Shaping a nanobody against a bacterial plasmid stabilization protein

A site that mixes oily side chains, acidic helices and the edge of a strand poses a chemical puzzle: a binder must bury nonpolar surface without leaving charged or polar groups unpartnered. Here that site belongs to a bacterial plasmid stabilization system protein, and the binder is a nanobody. All the structures and binding outcomes below come from computation, and none is measured.

Target sequence: MRIIWSPLAVESVTEIAEYISQDKPSAAEKWVDTIFSKVEQLKSSPALGRIVPEISNDKFRELIYGNYRVIYRIEQSQISILTIRHGKQILPVEEIME

Starting nanobody: QGQLVESGGGLVQPGGSLRLSCADAGSGSSSIFMGWYRQAPGKERELVARITFRGSALYADFVKGRFTISRDNAKSTLYLQMNSLKPEDTAMYYCAKSSVSANEEGERYWGQGTRVTVSA

Predicted structure:
């Protein structure tokens, strides 16, 4: 299956990497590489992530890495990376489902 | 895919300066990191400096304030200003980026390198 990054997810990964870089500069590059690696695993294992509890829909799943949630949707021919959020942030369900 | 082309390498005396450039033909607005790496003969490739999209820089300890990384987003170009060069800085210098776009997977891209030689 193909992996498609939404504009919001691209912005999220970029902003989180920037934030981590200001606090622990060497950790930011490792974090990005790990995110890319985990997302790559979805090509062969789309259901690897758990169901997003806020959405109550089994096509919306998440990968967890540290305090970050990688929110994705399983579609017929592709997987869409919808956003990446810190676990303490309120998930904007309506925007994600658009 | 992105194409990275380094330039600005050459032969310089100890204490001299060089400015390396890396043109990014891919014009990736989603470049998360851009950076410079180096590899001396018989050694592993090591980070020299990297910079985020918003300009937050990280330098390797051996740089000790001698190098400055910067980027010009309008020209899609990454720079490394190298001052107070030492013979130990002799290496092949590579540009790299980590990027992702809305319709593609995240990837790391490398240039072919530019040689820096520091000797009397």
């Amino acid at each position: 299956m193909r992996i498609i990054w939404s504009p919001l997810a691209v912005e999220s990964v970029t902003e989180i990497a920037e934030y981590i870089s200001q606090d622990k500069p060497s950790a930011a590059e490792k974090w990005v590489d790990t995110i890319f690696s985990k997302v790559e695993q979805l090509k062969s294992s789309p259901a690897l992530g758990r169901i997003v509890p806020e959405i109550s829909n089994d096509k919306f799943r998440e990968l967890i890495y540290g305090n970050y949630r990688v929110i994705y949707r399983i579609e017929q021919s592709q997987i869409s990376i919808l956003t990446i959020r810190h676990g303490k942030q309120i998930l904007p369900v309506e925007e994600i489902m658009e | 895919q992105g194409q990275l082309v380094e330039s600005g390498g050459g032969l310089v005396q100890p204490g001299g300066s060089l400015r390396l450039s890396c043109a990014d033909a891919g014009s990736g607005s989603s470049s998360i990191f851009m950076g410079w790496y180096r590899q001396a003969p018989g050694k592993e490739r090591e980070l020299v400096a990297r910079i985020t999209f918003r300009g937050s820089a990280l330098y390797a300890d051996f740089v000790k304030g001698r190098f400055t990384i910067s980027r010009d987003n309008a020209k899609s170009t990454l720079y490394l200003q190298m001052n107070s060069l030492k013979p130990e800085d002799t290496a092949m210098y590579y540009c790299a980026k980590s990027s992702v776009s809305a319709n593609e997977e995240g990837e790391r891209y490398w240039g072919q390198g530019t040689r820096v030689t520091v000797s009397a």

Numbering runs sequentially along each chain, without an antibody scheme. Each mutant is made from the best design so far, called the template, and compared with it.

What happens when CDR2 receives T52S and R54K? The mutant is expected to be a weaker binder. In the template, Thr52 hydrogen-bonds to target Glu18, while Arg54 rests against that residue and forms a salt bridge with target Glu15. The mutant cannot be placed reliably on the target, so its contacts offer no explanation.

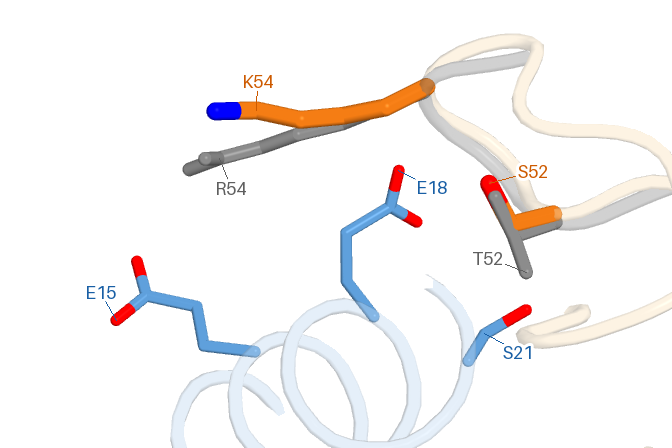
T52S and R54K are overlaid on the template's pose near target Glu15, Glu18 and Ser21, with old side chains gray, new ones orange and target residues blue. The close-ups each come from a single predicted structure, whose polar contacts are dashed; the text follows the consensus of the predictions, so the two can differ.

How does S98L in CDR3 fare? It is expected to give a stronger binder, which becomes the template. Serine only grazes target Asp33, whereas leucine lies against target Phe36. Covering that aromatic ring with hydrocarbon probably helps, although polar contacts with target Glu29 also rearrange.

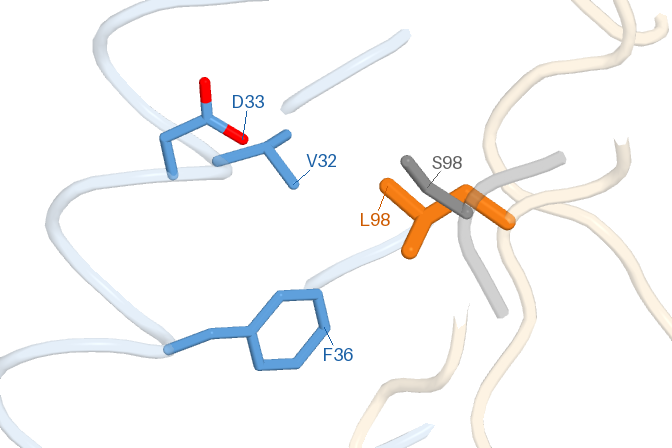
S98L is shown with target Val32, Asp33 and Phe36.

What about R54K with L58D, both in CDR2? A stronger binder is expected, and both mutations stay. Lys54 gives up the salt bridge to target Glu15 but still touches Glu18. Leu58 rests on target Pro25, Ser26 and Glu29; aspartate keeps the proline contact and hydrogen-bonds to the Ser26 backbone. That polar partner may suit aspartate, but neither mutation can take sole credit.

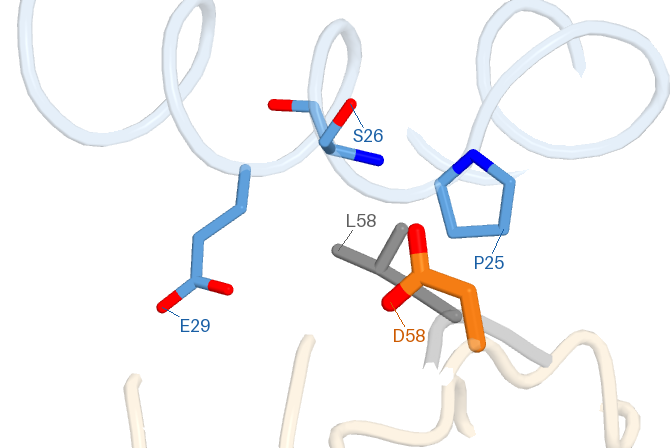
L58D is shown with target Pro25, Ser26 and Glu29.

Does V100L in CDR3 make a difference? Predicted binding is about the same, so valine stays. Both side chains contact target Trp5, Val10 and Phe36. Leucine also reaches target Val13, but binder Ile32 lets go of it, perhaps an even trade.

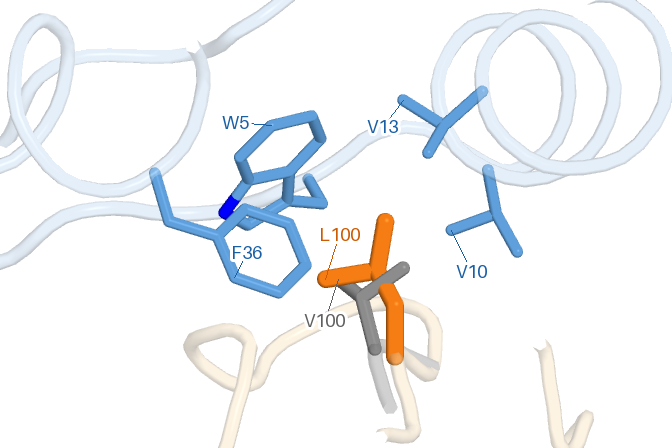
V100L is shown among target Trp5, Val10, Val13 and Phe36.

What does shortening a CDR3 acid, E105D, do? The mutant is expected to be a stronger binder and takes over as template. Either acid touches target Ile3, pairs with Lys43 and sits near the like charge of Glu40, so these contacts do not explain the gain.

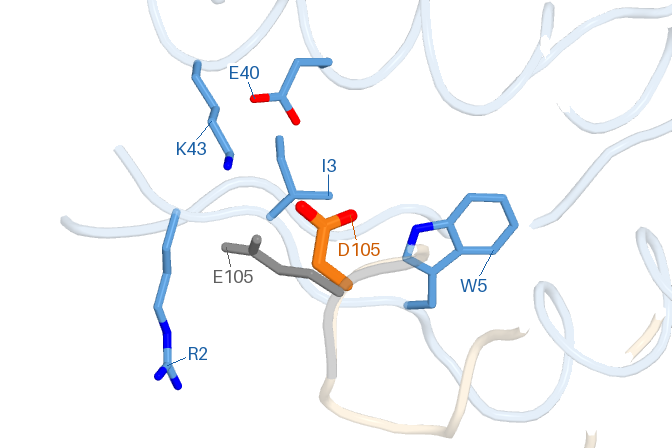
E105D is shown near target Ile3, Glu40 and Lys43.

How does CDR3 respond to N103D, G106K and R108K together? The prediction is a far weaker binder, with no dependable placement on the target. In the template, Asn103 makes a backbone hydrogen bond with target Trp5, Gly106 skims target Trp5 and Phe36, and Arg108 forms salt bridges with target Glu29 and Asp33. Disturbing any of these could be responsible.

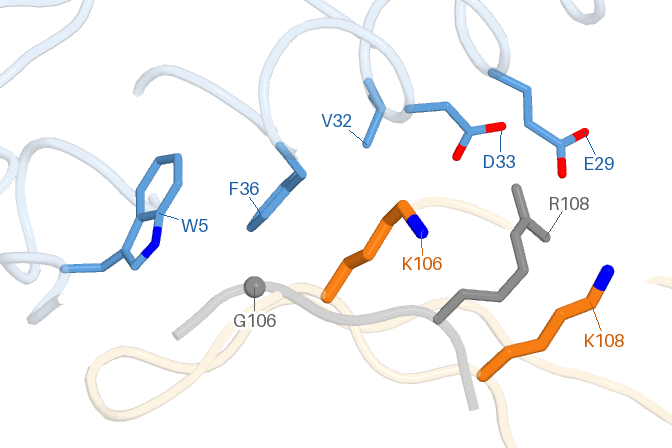
G106K and R108K are shown with target Trp5, Glu29, Asp33 and Phe36.

And A102I, in the same loop? Expected binding is essentially unchanged, and the template stands. Alanine touches target Pro7, and isoleucine extends to Val10 as well, without evident benefit.

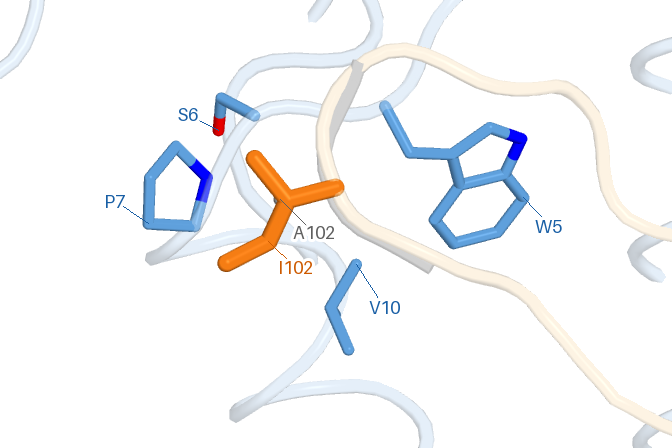
A102I is shown near target Trp5, Pro7 and Val10.

What comes of S56H in CDR2 with N103M and D105I in CDR3? This mutant is expected to be a weaker binder. His56 keeps serine's contact with target Ser21, adding one with Gln22 and a hydrogen bond to Glu18. However, Ile105 leaves target Ile3 and the Lys43 salt bridge for Trp5, and binder residues 103 and 104 lose their backbone hydrogen bonds to that tryptophan. Releasing the strand may outweigh the new contacts.

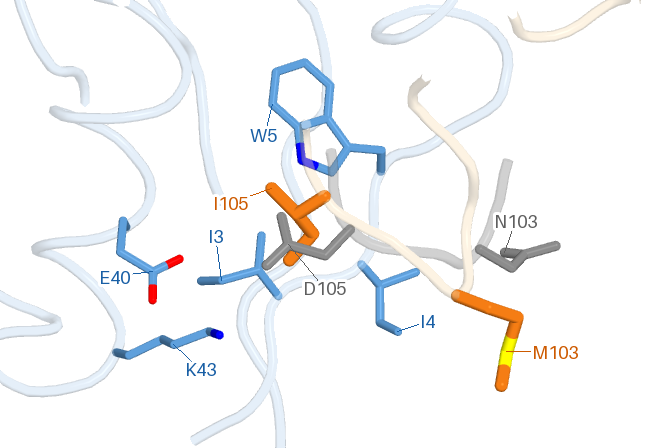
D105I and N103M are shown with target Ile3, Trp5, Glu40 and Lys43.

Suppose D105I is paired with T52N in CDR2? A far weaker binder is expected, and its position on the target is uncertain. The mutations replace Thr52, which hydrogen-bonds to target Glu18, and Asp105, which pairs with target Lys43. Their effects cannot be separated.

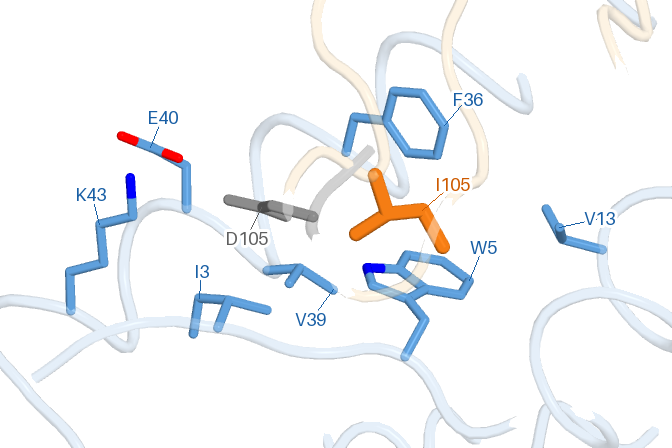
D105I is overlaid on the template's pose near target Ile3, Trp5, Glu40 and Lys43.

What if CDR3 takes S99A and D105G? The result is expected to be a stronger binder, and both are carried forward. Residue 99 brushes target Phe36 either way. Gly105 drops aspartate's contacts with target Ile3 and Lys43 but escapes the repulsion from Glu40. Meanwhile, backbone bonding to target Trp5 shifts from binder residues 103 and 104 to Ala102, and Val100 reaches target Val13. Glycine's flexibility may let the loop resettle, though its effect is not isolated.

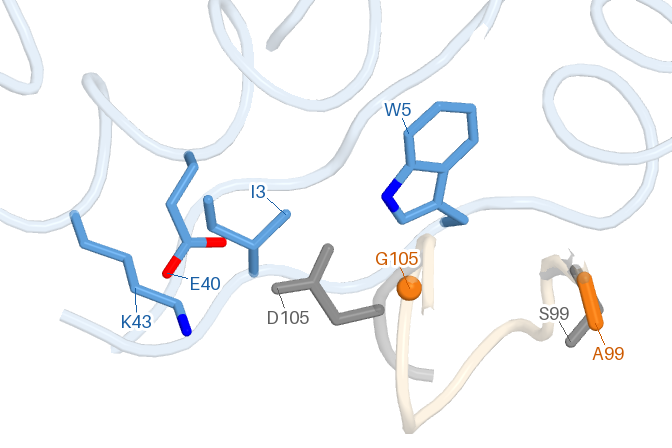
D105G and S99A are shown with target Ile3, Trp5, Glu40 and Lys43.

Next door, what does G106S do? It is expected to make a far weaker binder. Glycine hardly meets target Trp5 and Phe36, while serine presses against Phe36. Binder Leu98 then loses that ring, and Val100 loses target Trp5 and Val13. Even a small side chain here seems to crowd or reshape the loop.

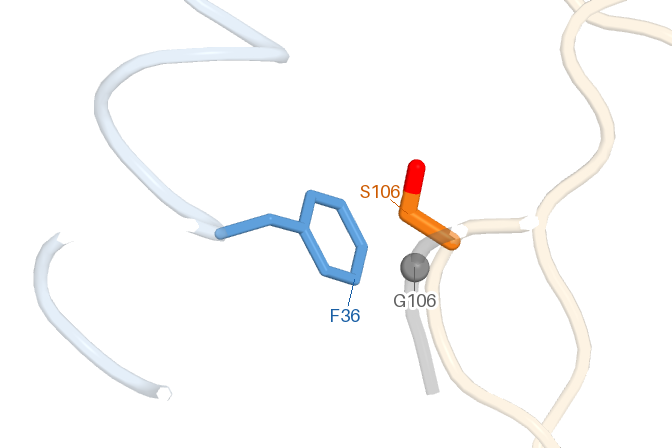
G106S is shown beside target Phe36.

How about R108N, further along CDR3? This mutant is also expected to be a much weaker binder. Arginine's long, positive side chain bridges target Glu29 and Asp33. Short, neutral asparagine makes no lasting contact, so the lost charge pairing is the likely cause.

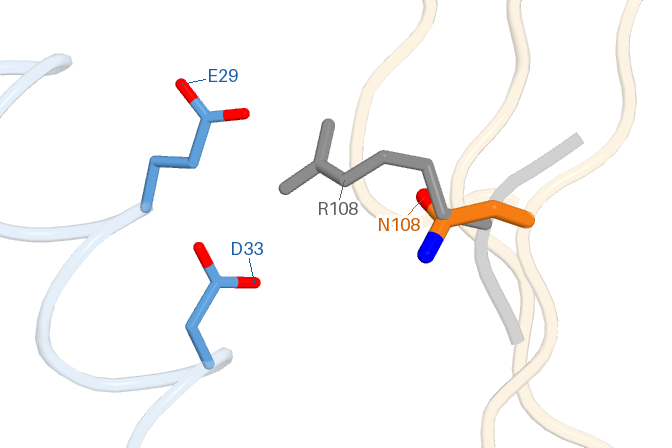
R108N is shown with target Glu29 and Asp33.

Where do V100I, A102I and E107K take CDR3? They are expected to yield a stronger binder, the new template. Ile100 keeps valine's target partners, Trp5, Val10, Val13 and Phe36. Ile102 retains the backbone bond to target Trp5 and adds packing against it and Pro7. Residue 107 goes from grazing target Phe36 to no stable contact. Fuller nonpolar packing is plausible, but A102I alone is neutral in an earlier template, so credit belongs to the set.

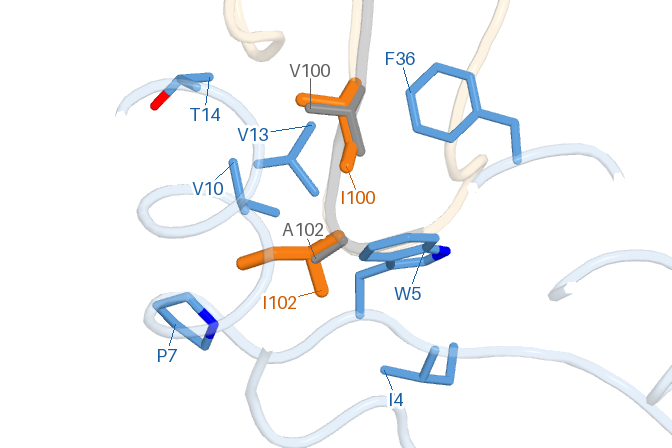
V100I and A102I are shown with target Trp5, Pro7, Val10, Val13 and Phe36.

Back in CDR2, what follows from F53S? A weaker binder is expected. Serine keeps phenylalanine's backbone hydrogen bond to target Glu18 and adds one from its side chain. However, binder Arg50 loses its packing against target Glu29, and Asp58 its bond to target Ser26. The ring may help hold the loop in shape.

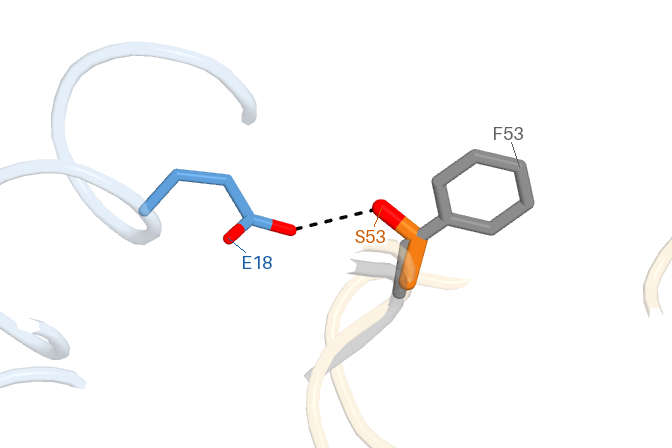
F53S is shown beside target Glu18.

What of S56T in CDR2 with L98V and R108M in CDR3? The combination is expected to be a far weaker binder. Residue 56 touches target Ser21 either way, but the shorter Val98 scarcely reaches leucine's partners, target Val32 and Phe36. Uncharged Met108 forfeits arginine's salt bridges. Both losses probably contribute.

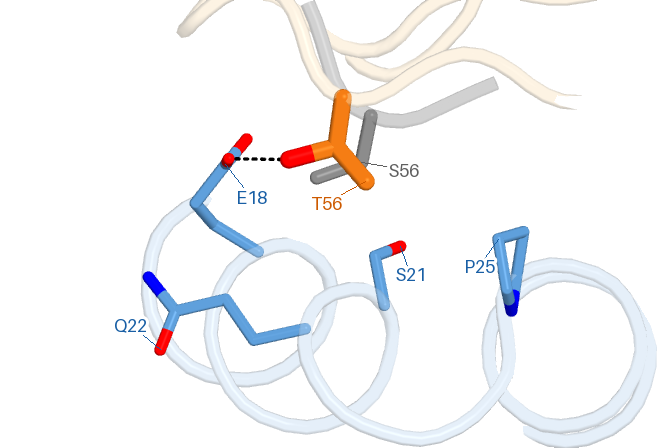
S56T is shown near target Glu18, Ser21, Gln22 and Pro25.

How does D58G in CDR2 fare alongside I102V and R108P in CDR3? Again, a far weaker binder is expected. Gly58 loses the hydrogen bond to target Ser26, Val102 keeps only its backbone bond to target Trp5, and Pro108 cannot pair with the target's acids. The earlier R108N result suggests that losing arginine could be enough by itself.

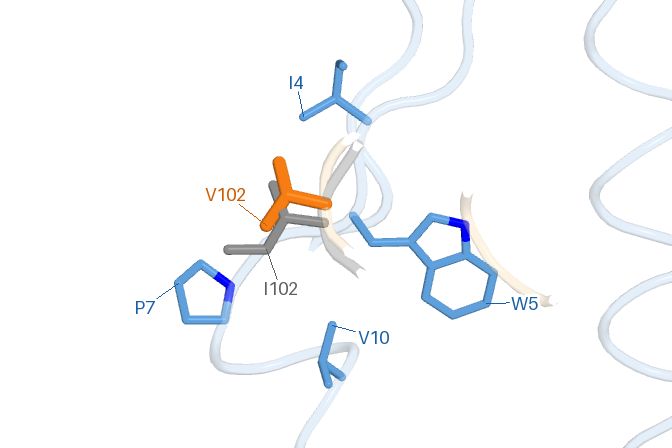
I102V is shown with target Ile4, Trp5, Pro7 and Val10.

The best design overall carries R54K, L58D, S98L, S99A, V100I, A102I, E105G (by way of aspartate) and E107K. It is expected to be a far stronger binder than the starting nanobody, and its interface is modelled with confidence.

Final nanobody: QGQLVESGGGLVQPGGSLRLSCADAGSGSSSIFMGWYRQAPGKERELVARITFKGSADYADFVKGRFTISRDNAKSTLYLQMNSLKPEDTAMYYCAKLAISINEGGKRYWGQGTRVTVSA

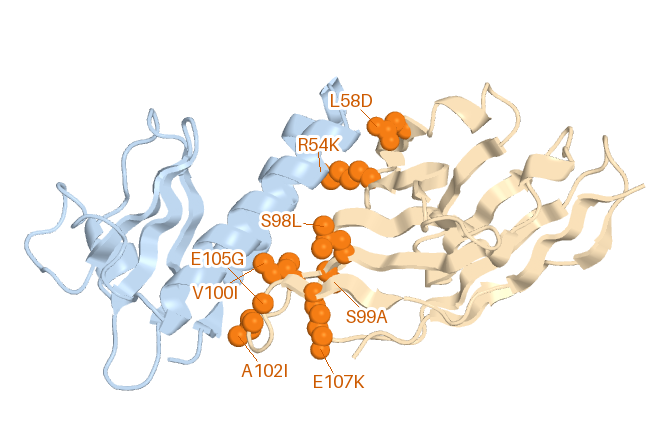
The final complex is shown with the target pale blue, the binder pale orange and side chains that differ from the start as orange spheres.

What, then, does this target want? The predictions favor sizeable aliphatic side chains at binder positions 98, 100 and 102, covering the target's nonpolar patch of Trp5, Pro7, Val10, Val13, Val32 and Phe36, together with a backbone hydrogen bond to Trp5. Binder Ile32 and Phe33 extend the packing from CDR1. For the acidic helices, the favored design uses Arg108 against target Glu29 and Asp33, Arg50 against Glu29, and Thr52 as a hydrogen-bond partner for Glu18. Binder Asp58 engages the backbone of target Ser26.

The predictions also favor keeping binder Phe53 and Gly106, and lean toward a small residue at 105. They argue against replacing Arg108, adding a side chain at 106, or gaining one new contact at the cost of the packing around it.